The binder covers a largely helical surface of the chemotaxis protein CheX from Metabacillus. Methionine and phenylalanine side chains form a hydrophobic patch edged by glutamates, and beside it a helix runs into a loop, leaving backbone groups open to hydrogen bonding.

The target sequence, which may be one domain of the protein: MSATDLKIVTTIQEAMMNSIKQIIPLQTVKVDSKTGSKEITLNFAVLVGLTGEIKGKILYKGEVSLFSSVGNIMFGMEIEGDMLKSFAGELGNMISGGFCTNVSANGMTVDITSPTILDGNSTISGFKEAVELDVLFQNNETLNIAVMID

The starting design, a 76-residue minibinder: MSEEEEEEERIRKIIERFADFFYEAYLKKKAKENGVSFEEMKEALREEEGLENEVEEKKRFFMENYRKYQEAVAAQ

Folding the sequences together gives this model.
């Protein structure tokens, strides 16, 4: 991997983590990263398209309990069903917006599309590269992020 | 705008968007509890001062707590 490729991967990782930390009101305990996956499986996720200098998709994968926990912290109430899906979508939209702002500060112009909720066993493939982050929060919930590059 | 002003505006926009989501989510919850549509619940809100006050109180509680979290994160 070239020095330029490592810089782009590091930029993506840092931009995403900075956005997650600002948006999700839970302390991060551990962050693991990887590249090179050819397929990504999910049960529940938010999918956001990327356009511009980075083209592809961002996937925010997590258990329903993760999103319910975040909503409970933010709103002081249980969020379930269709409301939970709407909340997860809004959360993905805001994290992705922050990501775009952060990568723009590093000289890469990107934009996002409206979020899509994926509910059910699915496999995503066909991307050229993926930068993945596994974020463990203080409440033992995890968020798995994949920035899938075309 | 200074970097501090840009960051403060970004945080404000985040708070406002989640506050707007809260308002809609809370009303949808109340509509389900009362067996009415979301639009019927919004109309009841306009006609009943007690319900409007309850919704606004919950919204203010959310905004205060979220701002406290943002301040704690910034202090790290």
């Amino acid at each position: 991997m070239s020095a330029t490729d490592l810089k782009i991967v590091t930029t993506i990782q840092e931009a995403m983590m900075n956005s997650i930390k600002q948006i999700i009101p839970l302390q991060t305990v551990k962050v693991d990263s990887k590249t090179g996956s050819k397929e990504i499986t999910l049960n529940f996720a938010v999918l956001v398209g990327l356009t511009g200098e980075i083209k592809g998709k961002i996937l925010y994968k997590g258990e329903v309990s993760l999103f319910s926990s975040v909503g409970n912290i933010m709103f002081g109430m249980e969020i379930e069903g269709d409301m939970l899906k709407s909340f997860a979508g809004e959360l993905g939209n805001m994290i992705s917006g922050g990501f775009c702002t952060n990568v723009s500060a590093n000289g890469m112009t990107v934009d996002i599309t409206s979020p899509t909720i994926l509910d059910g066993n699915s496999t995503i493939s066909g991307f050229k590269e993926a930068v993945e982050l596994d974020v463990l929060f203080q409440n033992n919930e995890t968020l798995n992020i994949a920035v899938m590059i075309d | 705008m200074s970097e501090e002003e840009e960051e403060e505006e970004r945080i404000r926009k985040i708070i406002e968007r989640f506050a707007d989501f809260f308002y809609e989510a809370y009303l949808k919850k109340k509509a389900k509890e009362n067996g009415v549509s979301f639009e019927e619940m919004k109309e009841a809100l306009r006609e009943e001062e007690g319900l409007e006050n309850e919704v606004e109180e919950k919204k203010r509680f959310f905004m205060e707590n979220y701002r406290k979290y943002q301040e704690a994160v910034a202090a790290q």

Nothing here is measured in a laboratory: both the structures and the effects of mutations are computed predictions.

In the starting design, binder helix 1 lays Ile14, Phe18, Phe21 and Phe22 across the patch, which includes target Met74, Phe75, Phe87 and Met94. Helix 3 adds Phe62, while its Tyr66, Tyr69 and Gln70 hydrogen-bond to the target backbone between Lys21 and Leu26. Each variant mutates the best binder so far, the incumbent, and is compared with it.

## Variant 1: position 17

With isoleucine in place of Arg17 on helix 1, the design ranks about level with the incumbent, and arginine stays. Arginine forms a salt bridge with target Glu90 and lies against target Met94. Isoleucine touches both without the charge pairing, and binder Phe21 gains contact with target Met83. Nonpolar contact apparently can stand in for this salt bridge.

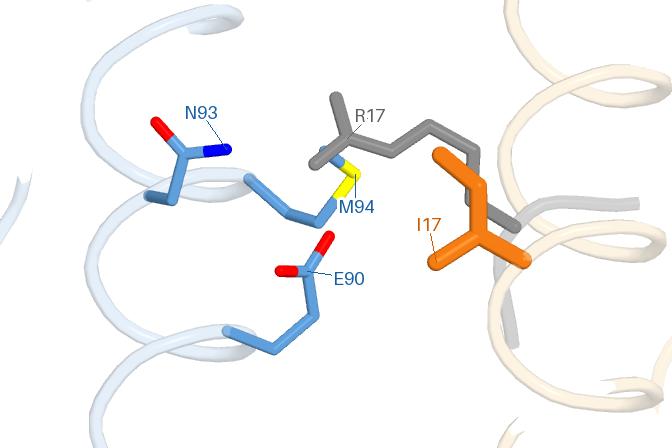
Isoleucine (orange) in place of Arg17 (gray), with target Glu90, Asn93 and Met94 in blue. In every panel, a dashed line is a polar contact in that particular model; the description keeps to bonds found in a majority of the models.

## Variant 2: position 21

Valine in place of Phe21 on helix 1 scores below the incumbent and is dropped. The phenyl ring rests against target Phe75, Ser86 and Phe87, whereas the variant has no reliably predicted binding position. Valine is probably too short to span these residues.

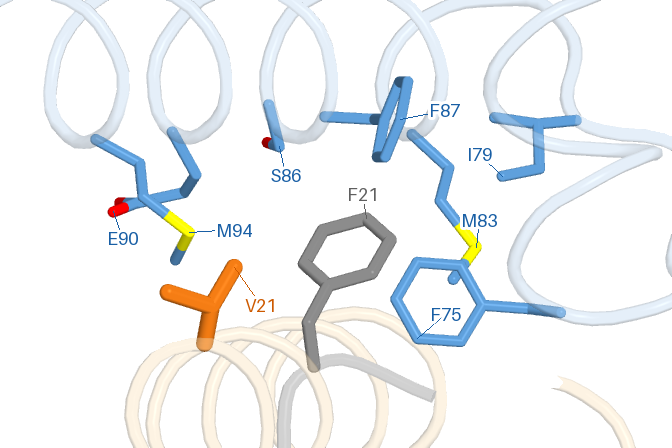
Valine in place of Phe21, with target residues including Phe75, Ser86 and Phe87.

## Variant 3: position 70

Leucine in place of Gln70 on helix 3 ranks far better, making this variant the incumbent. A hydrogen bond to the backbone of target Gln22 gives way to packing against that residue. Elsewhere, binder Phe21 reaches target Met83, and binder Lys32 forms a salt bridge with target Glu80. Leucine costs less to bury than an amide and may help the whole binder settle.

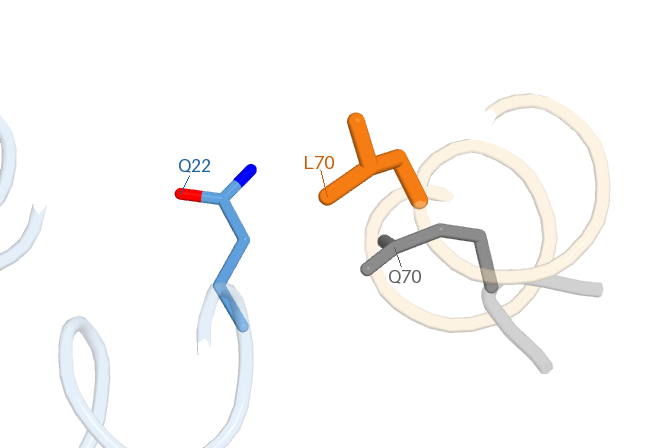
Leucine in place of Gln70, beside target Gln22.

## Variant 4: positions 7, 14 and 70

This variant has glutamine in place of Glu7 and tyrosine in place of Ile14 on helix 1, plus threonine in place of Leu70. It scores far below the incumbent and is discarded. Binder Glu7 and Leu70 normally engage target Gln22, and Ile14 meets target Ile23 and Met94. No dependable complex emerges for the variant; crowding by tyrosine and loss of leucine's packing are both possible causes.

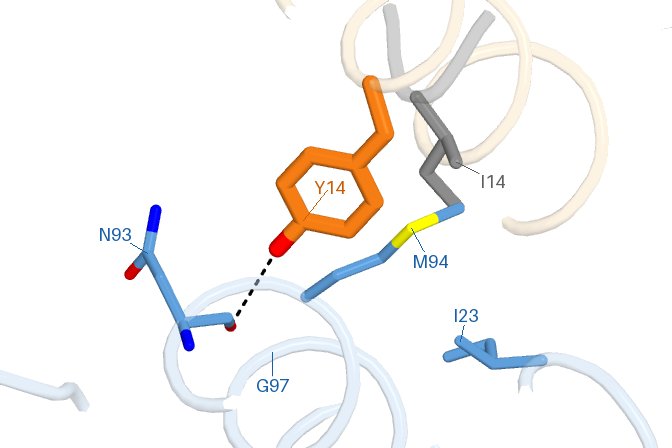
Tyrosine in place of Ile14, with target Ile23, Asn93, Met94 and Gly97.

## Variant 5: position 14

Threonine in place of Ile14 is predicted to bind worse, so isoleucine remains. Threonine keeps the contact with target Met94 but loses target Ile23. Binder Lys32 and Leu70 also part from target Glu80 and Gln22, respectively. A smaller, more polar side chain seems to fill this nonpolar site less well.

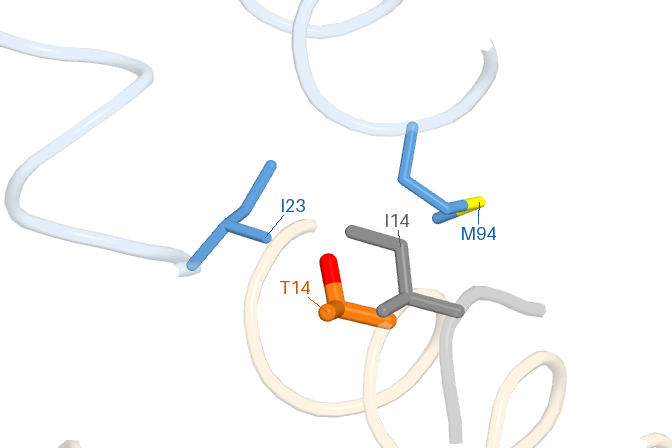
Threonine in place of Ile14, near target Ile23 and Met94.

## Variant 6: positions 17, 21 and 62

Histidine in place of Arg17, alanine in place of Phe21 and aspartate in place of Phe62 together rank far worse, and none is kept. The mutations remove the salt bridge to target Glu90 and two rings that touch target Phe75, and the binder's placement becomes uncertain. Lost aromatic packing and a charge beside the patch are plausible causes, but they cannot be separated.

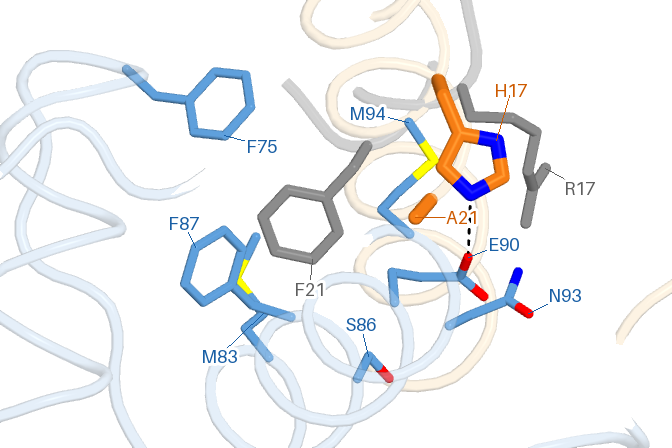
Alanine in place of Phe21 and histidine in place of Arg17, with target residues including Phe75, Phe87 and Glu90.

## Variant 7: positions 24, 25 and 67

Lysine in place of Glu24 and proline in place of Ala25 on helix 1 accompany lysine in place of Arg67 on helix 3. The combination scores far below the incumbent, which stands. Beforehand, Glu24 grazes target Met83, Ala25 sits against target Met77, and Arg67 has no consistent partner. The variant's contacts cannot be assigned. Proline, a helix breaker, is one suspect, as is the charge reversal at position 24.

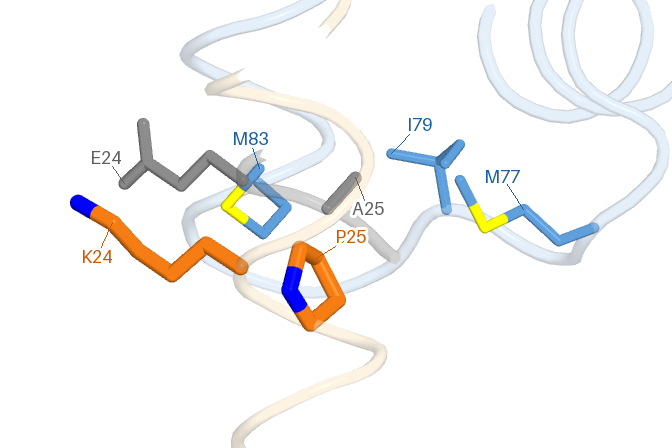
Proline in place of Ala25 and lysine in place of Glu24, overlaid on the earlier design's pose, with target Met77, Ile79 and Met83.

## Variant 8: positions 7, 22 and 62

With leucine in place of Glu7, tryptophan in place of Phe22 and isoleucine in place of Phe62, predicted binding is far worse, and the variant is set aside. In the incumbent, Glu7 hydrogen-bonds to target Gln22, while the two rings together cover target Met74, Phe75 and Met77. The variant yields no trustworthy arrangement. Reshaping both rings may spoil the fit, though no single mutation can be blamed.

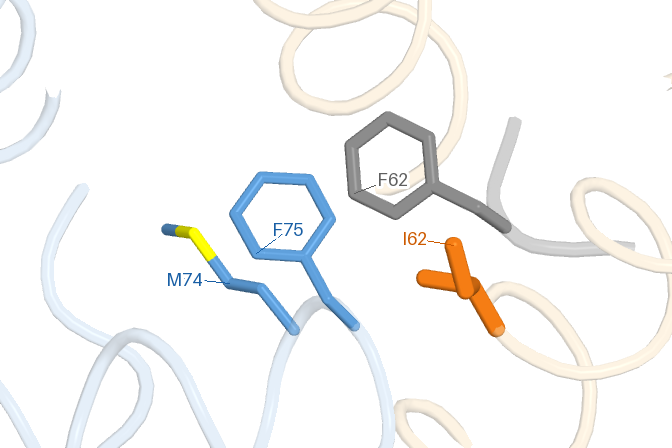
Isoleucine in place of Phe62, beside target Met74 and Phe75.

## Variant 9: positions 18, 21 and 66

Valine in place of both Phe18 and Phe21, with isoleucine in place of Tyr66, ranks far worse and is not adopted. Binder Phe18 lies at the heart of the patch, among target Met74, Phe75, Phe87, Leu91 and Met94, with Phe21 alongside. Binder Tyr66 hydrogen-bonds to the backbone of target Ile23. The new complex is too uncertain to interpret, but these smaller aliphatic side chains offer less surface and no hydroxyl.

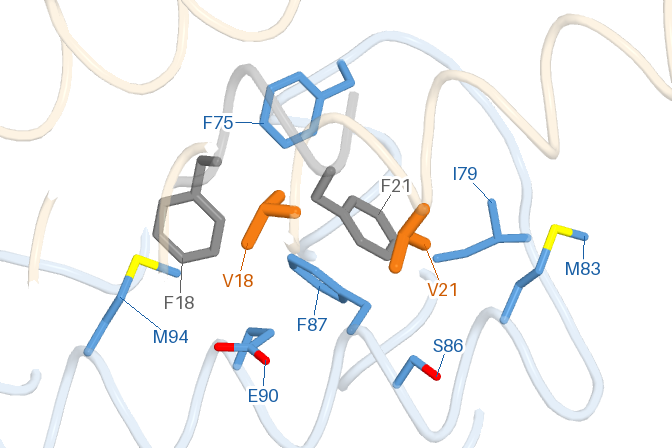
Valine in place of Phe18 and Phe21, with target residues including Phe75, Phe87 and Met94.

## Variant 10: position 62

Tyrosine in place of Phe62 on helix 3 scores far below the incumbent and is dropped. Phenylalanine nestles against target Met74 and Phe75, and one added hydroxyl leaves the binder without a credible docking position. The site may lack room for the longer side chain.

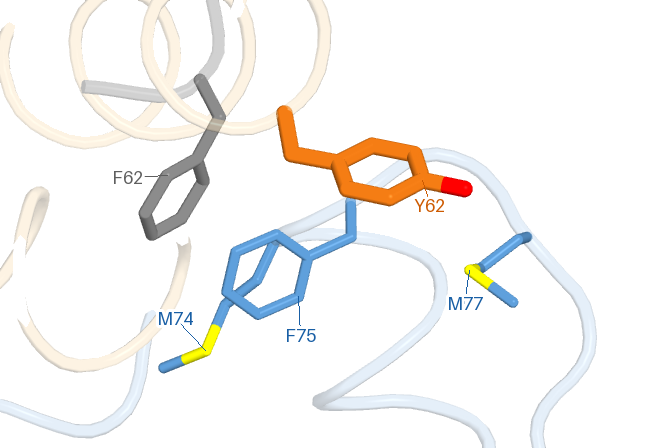
Tyrosine in place of Phe62, with target Met74, Phe75 and Met77.

## Variant 11: position 28

Histidine in place of Lys28 on helix 1 scores above the incumbent and is carried forward. Both side chains lie against target Met83, so the contacts do not explain the gain. A flat ring may suit methionine better than a flexible, charged chain does.

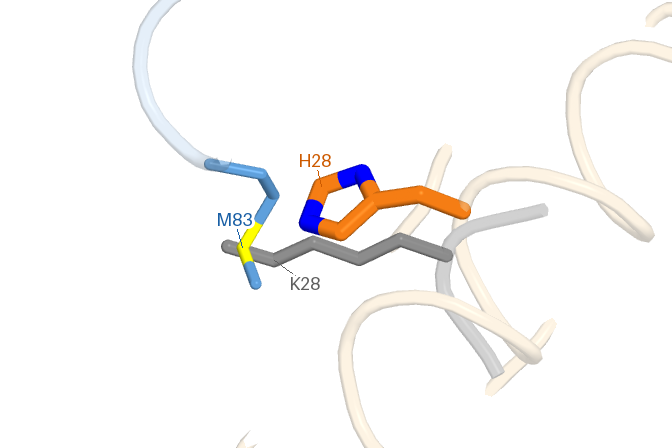
Histidine in place of Lys28, beside target Met83.

## Variant 12: position 24

Putting leucine in place of Glu24 makes the design rank far worse, so glutamate stays. Glutamate touches target Met83, but leucine, although hydrophobic, finds no lasting contact. Binder Glu7 and Leu70 also lose target Gln22 at the other end of the interface, which suggests that the binder shifts as a whole.

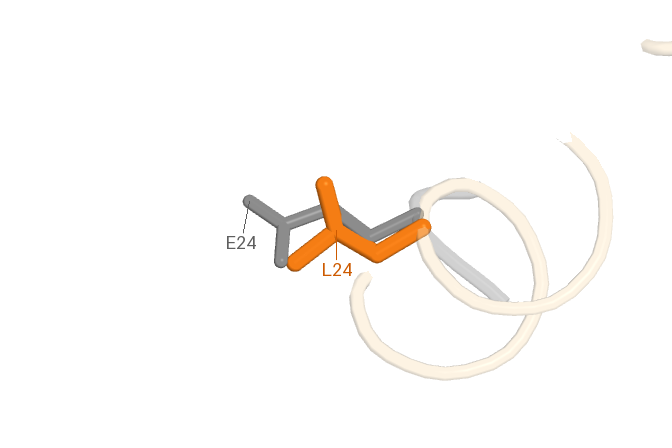
Leucine in place of Glu24, with the old binder overlaid on the new pose and no target residue near enough to draw.

## Variant 13: position 25

A binder with leucine in place of Ala25 is predicted to bind worse and is not retained. Alanine only brushes target Met77 and Met83, while leucine engages both, along with target Phe75 and Ile79. However, binder Arg10, Glu24 and Tyr26 lose target Gln22, Met83 and Met77, respectively. The extra bulk appears to gain local contact at the expense of the wider fit.

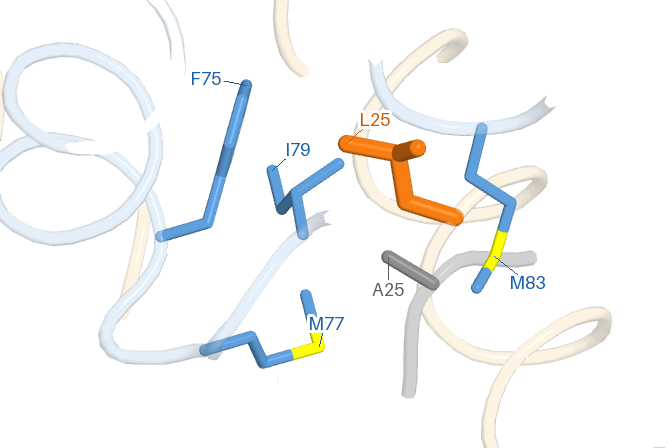
Leucine in place of Ala25, with target Phe75, Met77, Ile79 and Met83.

## Variant 14: position 25

Proline in place of Ala25 ranks far worse, leaving the incumbent unchanged. Alanine sits lightly against target Met77 and Met83; with proline, no reliable complex is predicted. Lacking a backbone amide hydrogen, proline probably distorts helix 1, which could also account for variant 7.

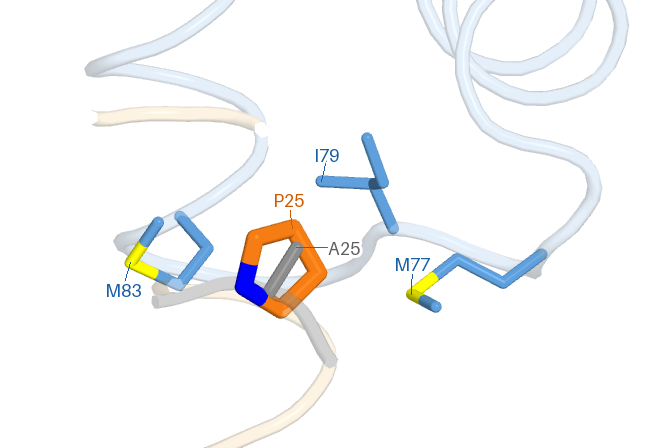
Proline in place of Ala25, near target Met77, Ile79 and Met83.

## Variant 15: positions 14, 21 and 24

Helix 1 receives methionine in place of Ile14, tyrosine in place of Phe21 and leucine in place of Glu24. The result scores far below the incumbent and is discarded. The original residues span the patch from target Ile23 and Met94 to Met83, and their replacements cannot be placed with confidence. Leucine at 24 is very costly alone, so little follows about the other two.

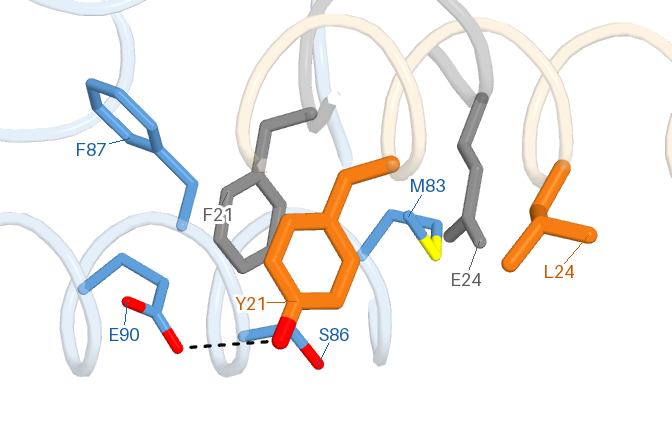
Tyrosine in place of Phe21 and leucine in place of Glu24, with target Met83, Ser86, Phe87 and Glu90.

## Variant 16: positions 22, 62 and 73

Tyrosine in place of Phe22 on helix 1 joins histidine in place of Phe62 and threonine in place of Val73 on helix 3. The variant ranks better and becomes the incumbent. Tyrosine keeps the contacts with target Phe75 and Met77. Histidine gives up target Met74 but stays against target Phe75 and hydrogen-bonds to its backbone. Threonine preserves valine's contact with target Gln22 and likewise bonds to its backbone.

Binder Met63, Tyr66 and Leu70 gain target Phe75, Pro25 and Ile23, respectively, while binder Ile14 and Phe18 lose target Ile23. The new hydrogen bonds may help, but this variant isolates neither.

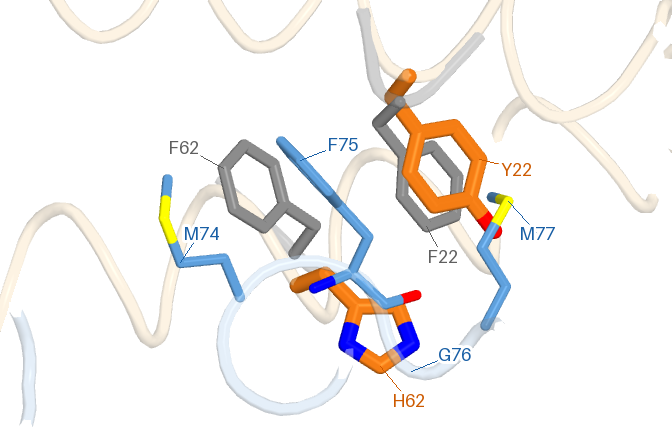
Histidine in place of Phe62 and tyrosine in place of Phe22, with target Met74, Phe75, Gly76 and Met77.

## Variant 17: position 22

Restoring phenylalanine in place of Tyr22 leaves the ranking essentially unchanged, and the incumbent keeps tyrosine. Either ring lies against target Phe75 and Met77, so the hydroxyl seems to contribute little.

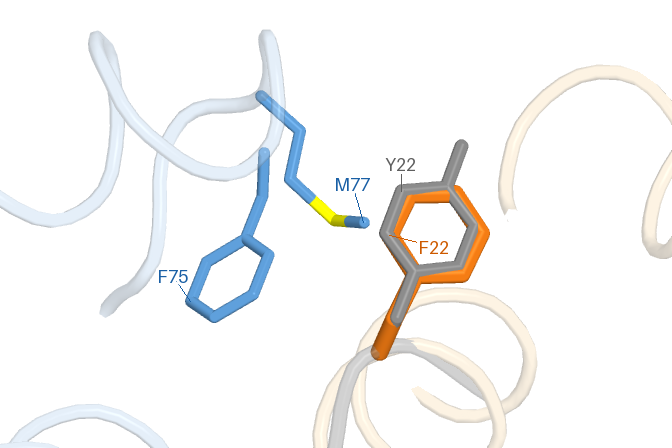
Phenylalanine in place of Tyr22, beside target Phe75 and Met77.

## Variant 18: position 62

With phenylalanine back in place of His62, the design is predicted to bind far worse, so histidine stays. Phenylalanine regains target Met74, and binder Ile14 regains target Ile23, but the hydrogen bond to target Phe75 disappears. Binder Lys32, Met63 and Tyr66 also lose target Glu80, Phe75 and Pro25, respectively. Histidine therefore matters in this background, probably because its compact ring can both pack and hydrogen-bond where tyrosine would reach too far.

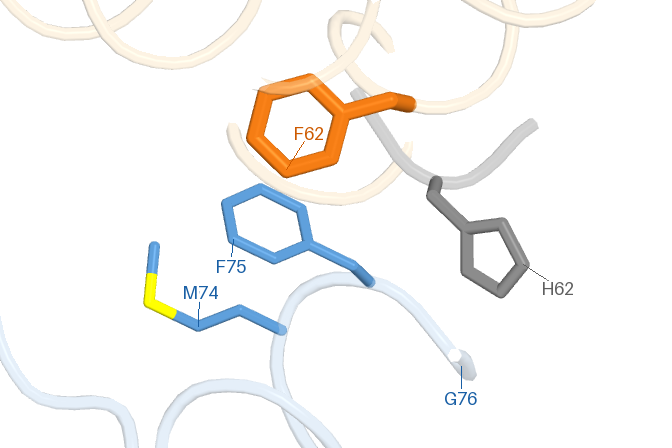
Phenylalanine in place of His62, with target Met74, Phe75 and Gly76.

## What the target favors

The best design is variant 16, which ranks far better than the start and has a confidently predicted interface. Its mutations introduce Tyr22, His28, His62, Leu70 and Thr73.

Its sequence: MSEEEEEEERIRKIIERFADFYYEAYLHKKAKENGVSFEEMKEALREEEGLENEVEEKKRFHMENYRKYLEATAAQ

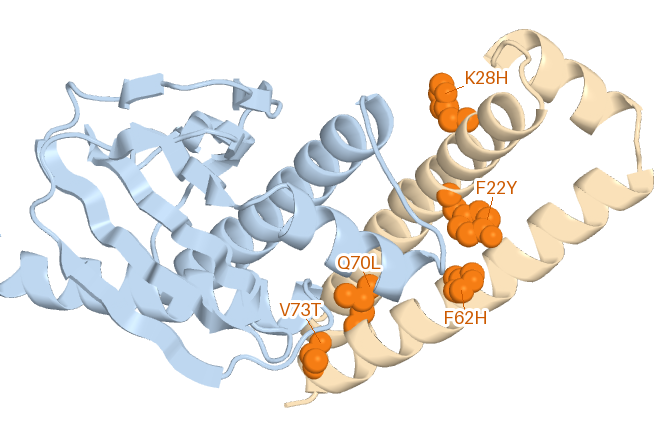
The final complex, with the target pale blue, the binder pale orange and the side chains that differ from the start as orange spheres.

On binder helix 1, the predictions favor Phe18, Phe21 and either phenylalanine or tyrosine at 22 over the hydrophobic patch. Nonpolar Ile14 flanks these rings on one side, with Glu24, a small Ala25 and His28 on the other, near target Met83. Position 17 accepts arginine or isoleucine.

On helix 3, they favor histidine at 62 against target Phe75 and leucine at 70 against target Gln22. Binder Tyr66, Tyr69 and Thr73 supply hydrogen bonds to the target backbone, although none is tested alone.

The predictions argue against proline or added bulk at 25, leucine at 24, a small side chain at 21, threonine at 14 and tyrosine at 62. Added hydrophobic surface appears useful only where it preserves the fit of the rest of the binder.